The target is a MerR family transcriptional regulator from Actinomycetes, possibly a single domain of it.

Target sequence: MGEGRLTIGELVARTGVGHRLLRHYEEQGLLAPERTAGGHRLYDPSAVEAVRRIRMLLDAGLPTRVIRQVVPCFDDAGARIDACVAGVLQAHVAALQQRMSDLAAQRSLALQLLPA

Starting antibody Fv, numbered sequentially along each chain: VH: DVQLQESGPSLVKPSQTLSLTCSVTGDSIRGKAWSWIRKFPGNRLEYMGYVYNPAITHYNPSLKSRISITRDTSKNQYYLDLNSVTTEDTATYYCANFRGEYWGQGTLVTVSA VL: DIVLTQSPATLSVTPGNSVSLSCRASQSISKNLHWYQQKSHESPRLLIKYASELMSGIPSRFSGSGSGTDFTLSINSVETEDFGMYFCQQRYTPNSTFGGGTKLEIK

Backbone model:
């Protein structure tokens, strides 16, 4: 028998994440609920932890594509992420470093335009 | 304590779909990634892909148009479907957890007319 | 794809002697390199994760080293139960790959 699958309202209650944002996660390929015969979303109980992991990674500034690749690397407790698929994360960090460099150059040029 | 076991046909004809099941006992498949790997004659291993949930999967690019990895959490099973097989798909197929800590015993699938 | 090249293809050794097996990656994979043993008619067994982390239950005569592109599995004082195939695997990217293997056989 397993477990109670969760309605979207129950998932909201357990995660504190509004249903609009949960639907956004589905649209972004981060959640995949089943549908009842009436068309209502049902979530596996593991979706509670998945939403928590997604929020943690979004708060760290990771784009959806990177999140999809690193979510499997969380340990069973969900508290840590290990170095599996570290190449994906390192590529993202390198891209961020390049953007920071570009922005620093832009700021420097803009500063040269300021009146003395 | 965690055990995986492959099941499915041992003989598949060319152009058909190879379908295998991995049954997992001793742990839930929820919230974890689960892989398929195959070993060709000659001892070459190929990573085929993994499933985490229906939205989050990865497939080896060499197989991408032919492979599907799915799961059923109510049965605690996950599946491999490989379409349009040829004799080059003859191999021993293994299921394993994502980190390679637990493997099934392997099942030999022969593709032959 | 990240290509892993294992050498030698076959290594003959007398029990009691020590050996080293090489795995080289076509690009840096940091320490995301994992070693497996596979004996005849058995499934692969994970020996070492992340280049140097020995798995629980694996004898301490096994060790791993390396980072970047060059990795080594060492077996001190080989025992008869150690003969078989050894594979390296990278999980640096989602498109994981294995090396071609090294057969460790009795001399």
């Amino acid at each position: 028998m397993g477990e109670g699958r969760l309605t979207i309202g129950e998932l909201v209650a357990r995660t504190g994440v509004g249903h609009r944002l949960l639907r956004h996660y589905e649209e972004q390929g981060l959640l995949a609920p089943e549908r009842t015969a009436g068309g209502h979303r049902l979530y596996d109980p593991s979706a509670v932890e998945a939403v928590r992991r997604i929020r943690m990674l979004l708060d760290a500034g990771l784009p959806t594509r990177v999140i999809r690749q690193v979510v499997p690397c969380f340990d069973d407790a969900g508290a840590r992420i290990d170095a599996c698929v570290a190449g994906v994360l390192q590529a993202h960090v390198a891209a961020l470093q390049q953007r920071m460099s570009d922005l620093a150059a832009q700021r420097s040029l803009a500063l040269q335009l300021l009146p003395a | 304590d965690v055990q995986l076991q492959e099941s499915g046909p041992s003989l598949v004809k060319p152009s058909q779909t190879l379908s295998l099941t991995c049954s997992v006992t001793g742990d839930s498949i929820r919230g974890k990634a689960w892989s398929w790997i195959r070993k060709f004659p000659g001892n070459r291993l190929e990573y085929m892909g993994y499933v985490y949930n229906p939205a989050i999967t990865h497939y080896n690019p060499s197989l991408k148009s032919r492979i599907s990895i799915t799961r059923d959490t109510s049965k605690n099973q996950y599946y491999l479907d490989l379409n349009s097989v040829t004799t080059e798909d003859t191999a021993t197929y293994y299921c394993a957890n994502f980190r390679g800590e637990y493997w099934g015993q392997g099942t030999l699938v022969t593709v032959s007319a | 794809d990240i290509v892993l090249t294992q050498s030698p293809a076959t290594l003959s050794v007398t029990p009691g002697n020590s050996v080293s097996l090489s795995c080289r990656a076509s690009q840096s994979i940091s320490k995301n390199l994992h070693w497996y043993q596979q004996k005849s008619h058995e499934s692969p067994r994970l020996l070492i994760k992340y280049a140097s982390e020995l798995m629980s239950g694996i004898p301490s005569r096994f060790s791993g080293s390396g980072s970047g592109t060059d990795f080594t599995l060492s077996i001190n004082s080989v025992e008869t139960e150690d003969f078989g195939m050894y594979f390296c695997q990278q999980r640096y990217t989602p498109n994981s790959t294995f090396g071609g293997g090294t057969k460790l056989e009795i001399k």

Every structure and binding effect described here is a computational prediction, not a measurement.

## Aromatics and a proline

True or false: with heavy-chain Tyr50→Phe/Tyr52→Phe and light-chain Tyr92→Phe/Pro94→Leu, predicted binding falls below that of the working design, initially the starting antibody. True, and by a large margin.

Originally, both heavy-chain tyrosines rest against target Pro72, and light-chain Pro94 against target Gln69, Val85 and Val88. Heavy-chain Tyr52 and light-chain Tyr92 hydrogen-bond to target Arg53 and Gln90, respectively. Removing their hydroxyls may matter, but the variant cannot be placed reliably, and no single substitution can be blamed.

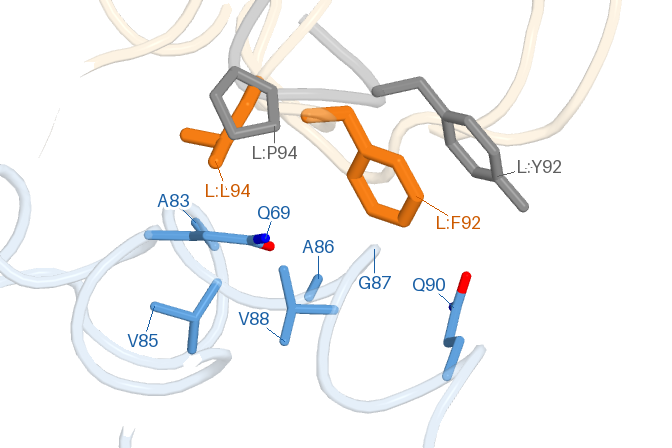
Light-chain Tyr92→Phe/Pro94→Leu near target Gln69, Val85, Gly87 and Gln90, with old side chains gray, new ones orange and target residues blue. Only one of the repeated predictions is pictured each time, with dashes for its possible hydrogen bonds; the description keeps to bonds found in a majority of the models.

## Both CDR2 loops

Assume heavy-chain Tyr50→Phe/Pro54→Arg/Ile56→Tyr and light-chain Tyr50→Val are introduced. Is binding predicted to drop? Yes, steeply.

In the working design, heavy-chain Tyr50, Pro54 and Ile56 touch target Pro72, Ala32 and Arg68, respectively. Light-chain Tyr50 hydrogen-bonds to target Asp82 and the Cys84 backbone, which a valine side chain cannot do. Again no dependable structure emerges, leaving the cause unresolved.

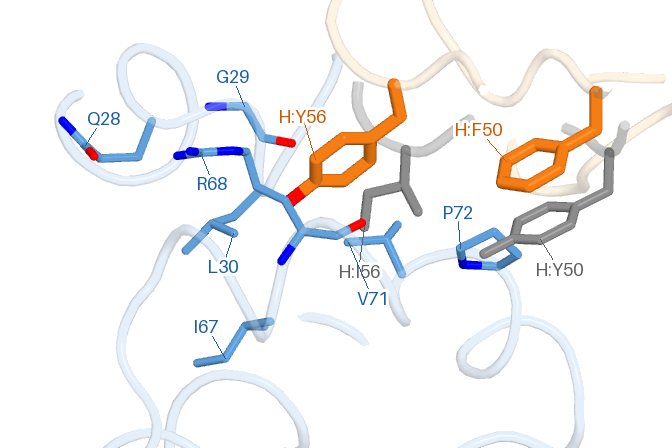
Heavy-chain Tyr50→Phe/Ile56→Tyr near target Leu30, Arg68, Val71 and Pro72.

## Light-chain position 32

A basic question: what does light-chain Asn32→Trp do to predicted affinity? It leaves it about the same.

Asparagine hydrogen-bonds to the backbone of target Ala83, whereas tryptophan lies against target Ala83 and Ala86. Nonpolar contact seems to compensate for the lost bond, and the working design stays unchanged.

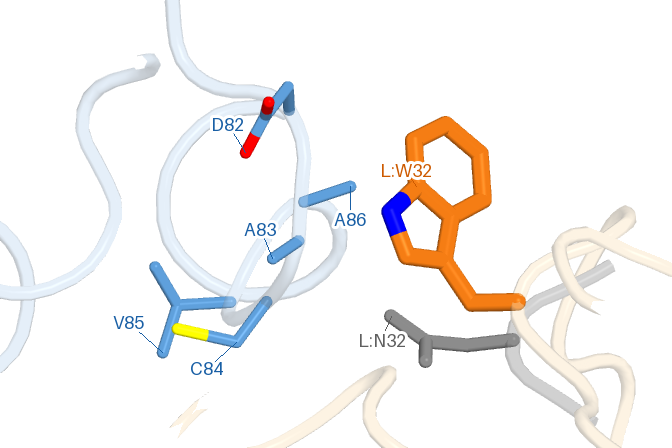
Light-chain Asn32→Trp beside target Ala83 and Ala86.

## Heavy-chain position 55

Following heavy-chain Ala55→Val, how does the variant compare with the working design? It is predicted to bind comparably.

Valine keeps alanine's contact with target Gly29, and its backbone gains a hydrogen bond to target Arg68. Meanwhile, heavy-chain Tyr52 loses its bond to target Arg53. These changes may cancel, and alanine stays.

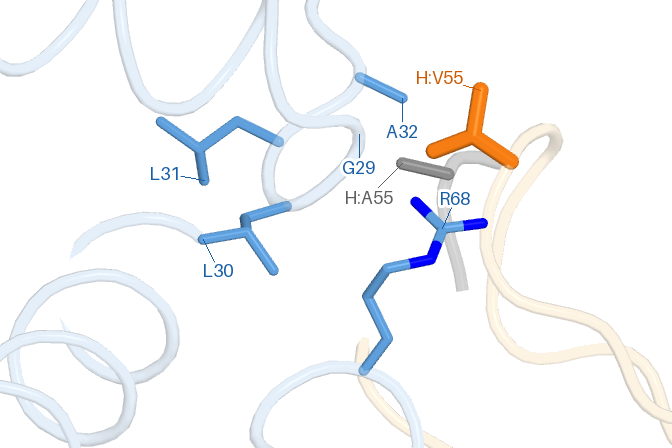
Heavy-chain Ala55→Val beside target Gly29 and Arg68.

## Heavy-chain position 99

True or false: with heavy-chain Arg99→His, the antibody is expected to bind less well. False; predicted binding improves, and this becomes the working design.

Arginine forms a salt bridge with target Asp82 and a hydrogen bond to the target Cys73 backbone. Histidine instead sits against target Asp76. The antibody shifts, bringing heavy-chain Phe98 onto target Pro72 but breaking the salt bridge from heavy-chain Arg30 to target Asp44. The shorter side chain may allow a better overall fit, though the contacts alone do not explain the gain.

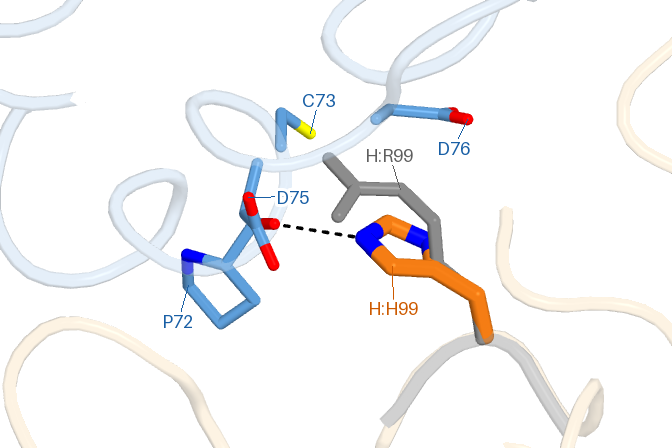
Heavy-chain Arg99→His near target Cys73, Asp75 and Asp76, with the old binder laid onto the new pose.

## Heavy-chain position 31

Suppose heavy-chain Gly31→Asn is added. Is binding predicted to drop? No, it is predicted to rise, and the substitution is carried forward.

Glycine only grazes target Asp75. Asparagine supplies a polar side chain that hydrogen-bonds to target Ser46, plausibly outweighing the lost contact between heavy-chain Ile56 and target Gly29.

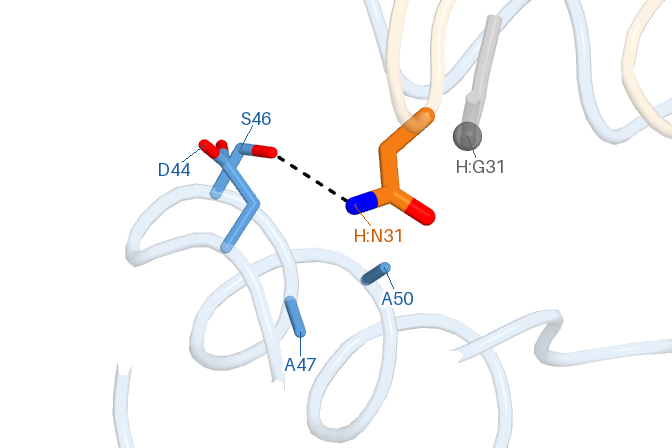
Heavy-chain Gly31→Asn near target Asp44, Ser46 and Ala50.

## Substitutions across both chains

What do heavy-chain Arg30→Ser/Phe98→Met and light-chain Asn32→Trp/Tyr92→Glu do to predicted affinity? They raise it, and all join the working design.

Heavy-chain Arg30 by now pairs with target Glu34 but lies near the like-charged target Arg5. Serine removes that possible repulsion, touches target Asp44 and bonds through its backbone to target Ser46. Nearby, heavy-chain Ser28 gains a hydrogen bond to target Asp44. Flexible heavy-chain Met98 keeps phenylalanine's contact with target Pro72 and also reaches Cys73 and Cys84.

Light-chain Trp32 covers target Ala83 and Ala86 where asparagine made only faint contact, while light-chain Glu92 gives up tyrosine's packing against target Gly87. Credit belongs to the group; the tryptophan alone made no clear difference earlier.

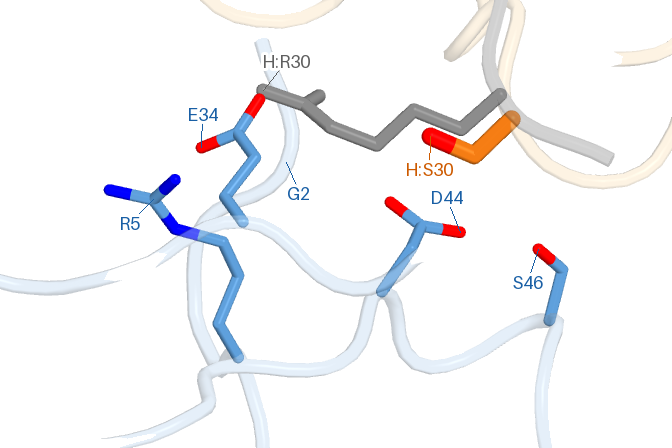
Heavy-chain Arg30→Ser near target Arg5, Glu34, Asp44 and Ser46.

## Position 99 in a new setting

Following heavy-chain His99→Arg, how does the variant compare? It is predicted to bind worse, so histidine stays.

Histidine now hydrogen-bonds to target Asp82 and the Phe74 backbone. Arginine keeps the backbone bond and forms salt bridges with target Asp76 and Asp82, but heavy-chain Ser28 and Ser30 lose their hold on target Asp44 and Ser46. Attractive local charge pairing apparently comes at a cost to the fit elsewhere.

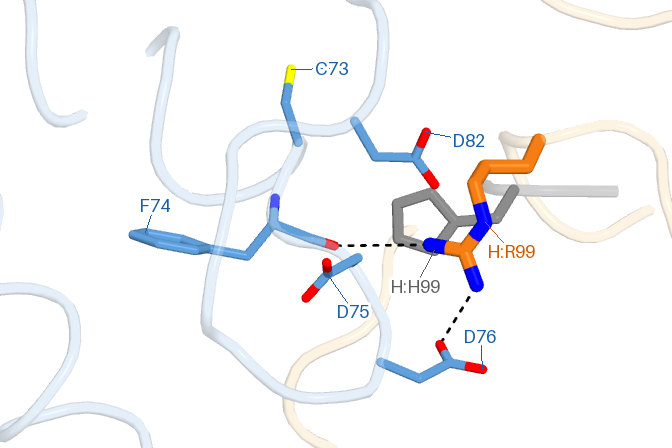
Heavy-chain His99→Arg near target Phe74, Asp76 and Asp82.

## Heavy-chain position 30

True or false: heavy-chain Ser30→Asp weakens predicted binding. False; it stays about level, and serine is retained.

Both residues touch target Asp44 and hydrogen-bond to target Ser46. That bond comes from the antibody's backbone, which may explain why even a negative side chain is tolerated beside an aspartate.

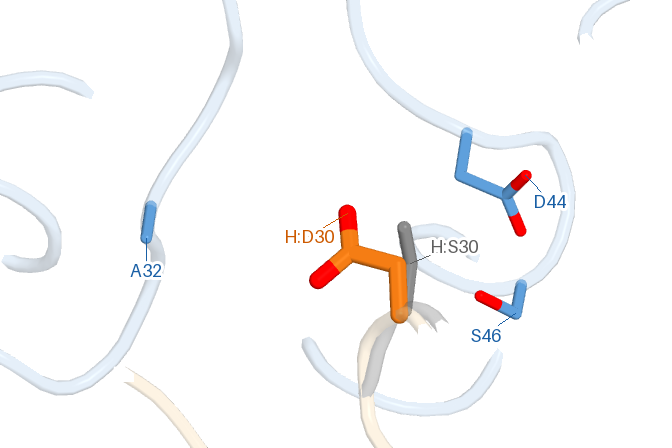
Heavy-chain Ser30→Asp beside target Asp44 and Ser46.

## Heavy-chain position 52

Assume heavy-chain Tyr52→Gln is introduced. Is binding predicted to drop? Yes, and the variant is set aside.

Tyrosine presses against target Val71 and Pro72, which glutamine merely brushes. Heavy-chain Met98 also loses contact with target Cys73. This nonpolar patch seems to prefer a broad ring to a slender polar side chain.

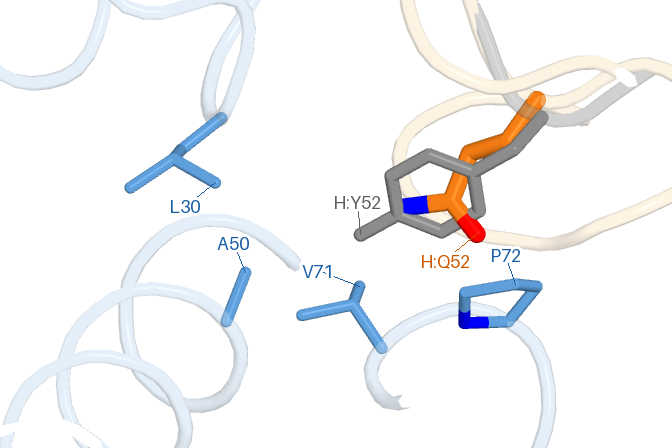
Heavy-chain Tyr52→Gln beside target Val71 and Pro72.

## Light-chain position 94

What does light-chain Pro94→Gly do to predicted affinity? Very little, so proline stays.

Although proline packs against the target in the starting antibody, it now only skims target Cys84, as does glycine. There appears to be little contact left to lose.

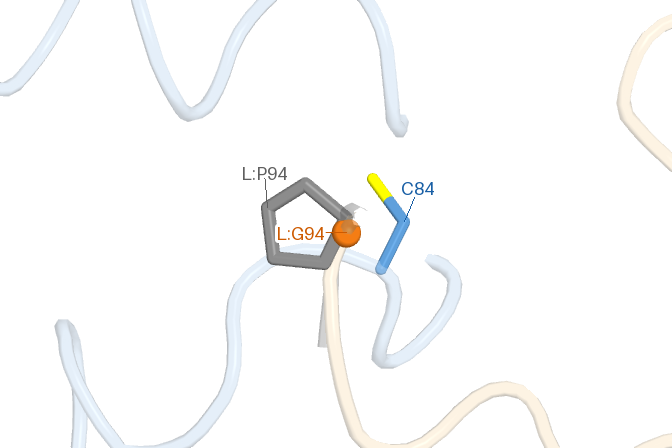
Light-chain Pro94→Gly near target Cys84.

## CDR1 loops and light-chain 91

Following heavy-chain Asn31→Ser/Lys32→Val and light-chain Trp32→Ser/Arg91→Tyr, how does the variant compare? It is predicted to bind far worse and is discarded.

Heavy-chain Ser31 lacks asparagine's contacts with target Ser46 and Ala50, bonding instead through its backbone to target Arg53. Heavy-chain Val32 still touches target Asp76, but without lysine's positive charge. Light-chain Ser32 loses tryptophan's packing against target Ala83 and Ala86, and light-chain Tyr91 touches target Cys84 but forfeits the salt bridge to target Asp82. The antibody also shifts, so the individual costs cannot be separated.

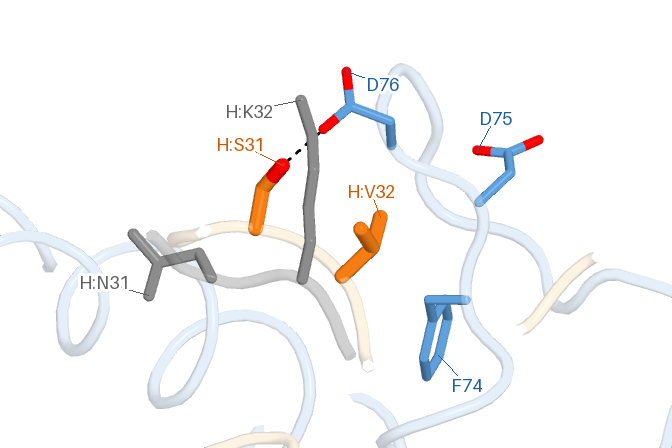
Heavy-chain Asn31→Ser/Lys32→Val near target Phe74, Asp75 and Asp76, with the old binder laid onto the new pose.

## Heavy-chain position 53

True or false: with heavy-chain Asn53→Gly, predicted binding falls short of the working design. True, far short, and asparagine stays.

Asparagine hydrogen-bonds to the backbone of target Gly29 and touches target Ala32; glycine makes no lasting contact. Heavy-chain Ala55 and Ile56 also slip off target Gly29 and Pro72, respectively, suggesting that asparagine anchors this loop.

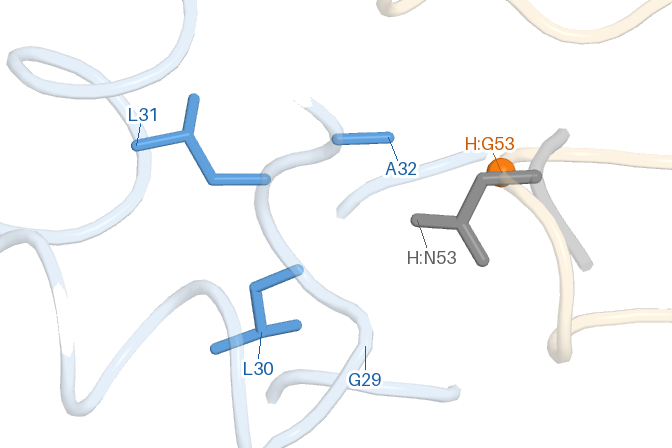
Heavy-chain Asn53→Gly near target Gly29 and Ala32.

## Heavy-chain position 56

Suppose heavy-chain Ile56→Tyr is introduced alone. Is binding predicted to drop? Yes, sharply, so isoleucine stays.

Isoleucine fits against target Arg68 and Pro72. Tyrosine keeps those contacts, adds target Leu30 and Val71, and hydrogen-bonds to the Leu30 backbone. However, heavy-chain Asn53 loses target Ala32, heavy-chain Ala55 loses target Gly29, and heavy-chain Ser30 loses its bond to target Ser46. The bulky ring probably displaces other parts of the interface.

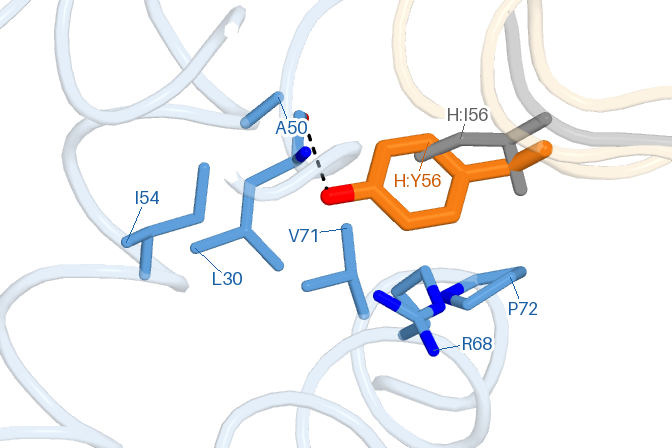
Heavy-chain Ile56→Tyr near target Leu30, Arg68, Val71 and Pro72, with the old binder laid onto the new pose.

## Light-chain position 92

What does light-chain Glu92→Asp do to predicted affinity? It leaves it essentially unchanged, and glutamate is retained.

Both acids only graze the target from Ala83 to Gly87, so shortening the side chain probably costs little, although heavy-chain Met98 loses contact with target Cys73.

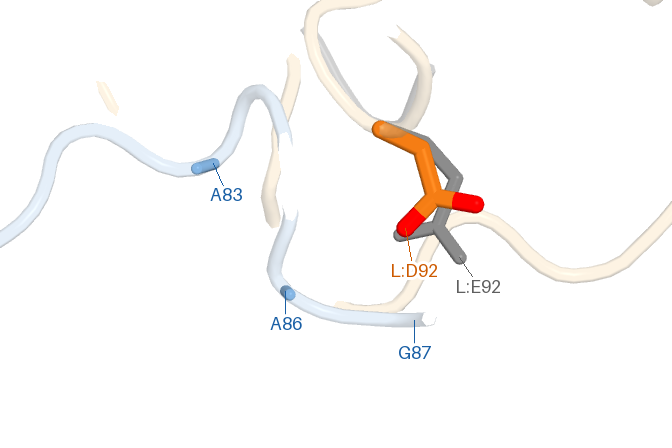
Light-chain Glu92→Asp near target Ala83, Ala86 and Gly87.

## What the predictions favor

The best design carries heavy-chain Arg30→Ser/Gly31→Asn/Phe98→Met/Arg99→His and light-chain Asn32→Trp/Tyr92→Glu. It is predicted to bind far better than the starting antibody, with a confidently modelled interface.

Final sequence: VH: DVQLQESGPSLVKPSQTLSLTCSVTGDSISNKAWSWIRKFPGNRLEYMGYVYNPAITHYNPSLKSRISITRDTSKNQYYLDLNSVTTEDTATYYCANMHGEYWGQGTLVTVSA VL: DIVLTQSPATLSVTPGNSVSLSCRASQSISKWLHWYQQKSHESPRLLIKYASELMSGIPSRFSGSGSGTDFTLSINSVETEDFGMYFCQQRETPNSTFGGGTKLEIK

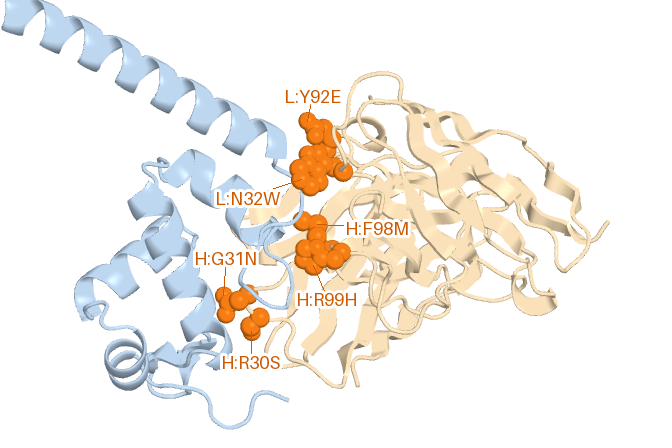
The final complex, with the target pale blue, the binder pale orange and side chains that differ from the start as orange spheres.

The predictions favor nonpolar cover around target Val71 and Pro72, with an aromatic ring at heavy-chain 52 and compact isoleucine at 56. They also favor modest polar side chains on the heavy chain: Asn31 for target Ser46, Asn53 for the target Gly29 backbone, and His99 for target Asp82 and the Phe74 backbone.

Heavy-chain Ser30 and Met98 and light-chain Trp32 and Arg91 contribute contacts, though their individual benefit is unproven. Heavy-chain 30 tolerates aspartate, and the lightly engaged light-chain 92 and 94 accept aspartate and glycine, respectively.

On the heavy chain, the predictions argue against glutamine at 52, glycine at 53, tyrosine at 56 and arginine at 99. The last two suggest that extra local contacts are a poor bargain when they disturb the rest of the interface.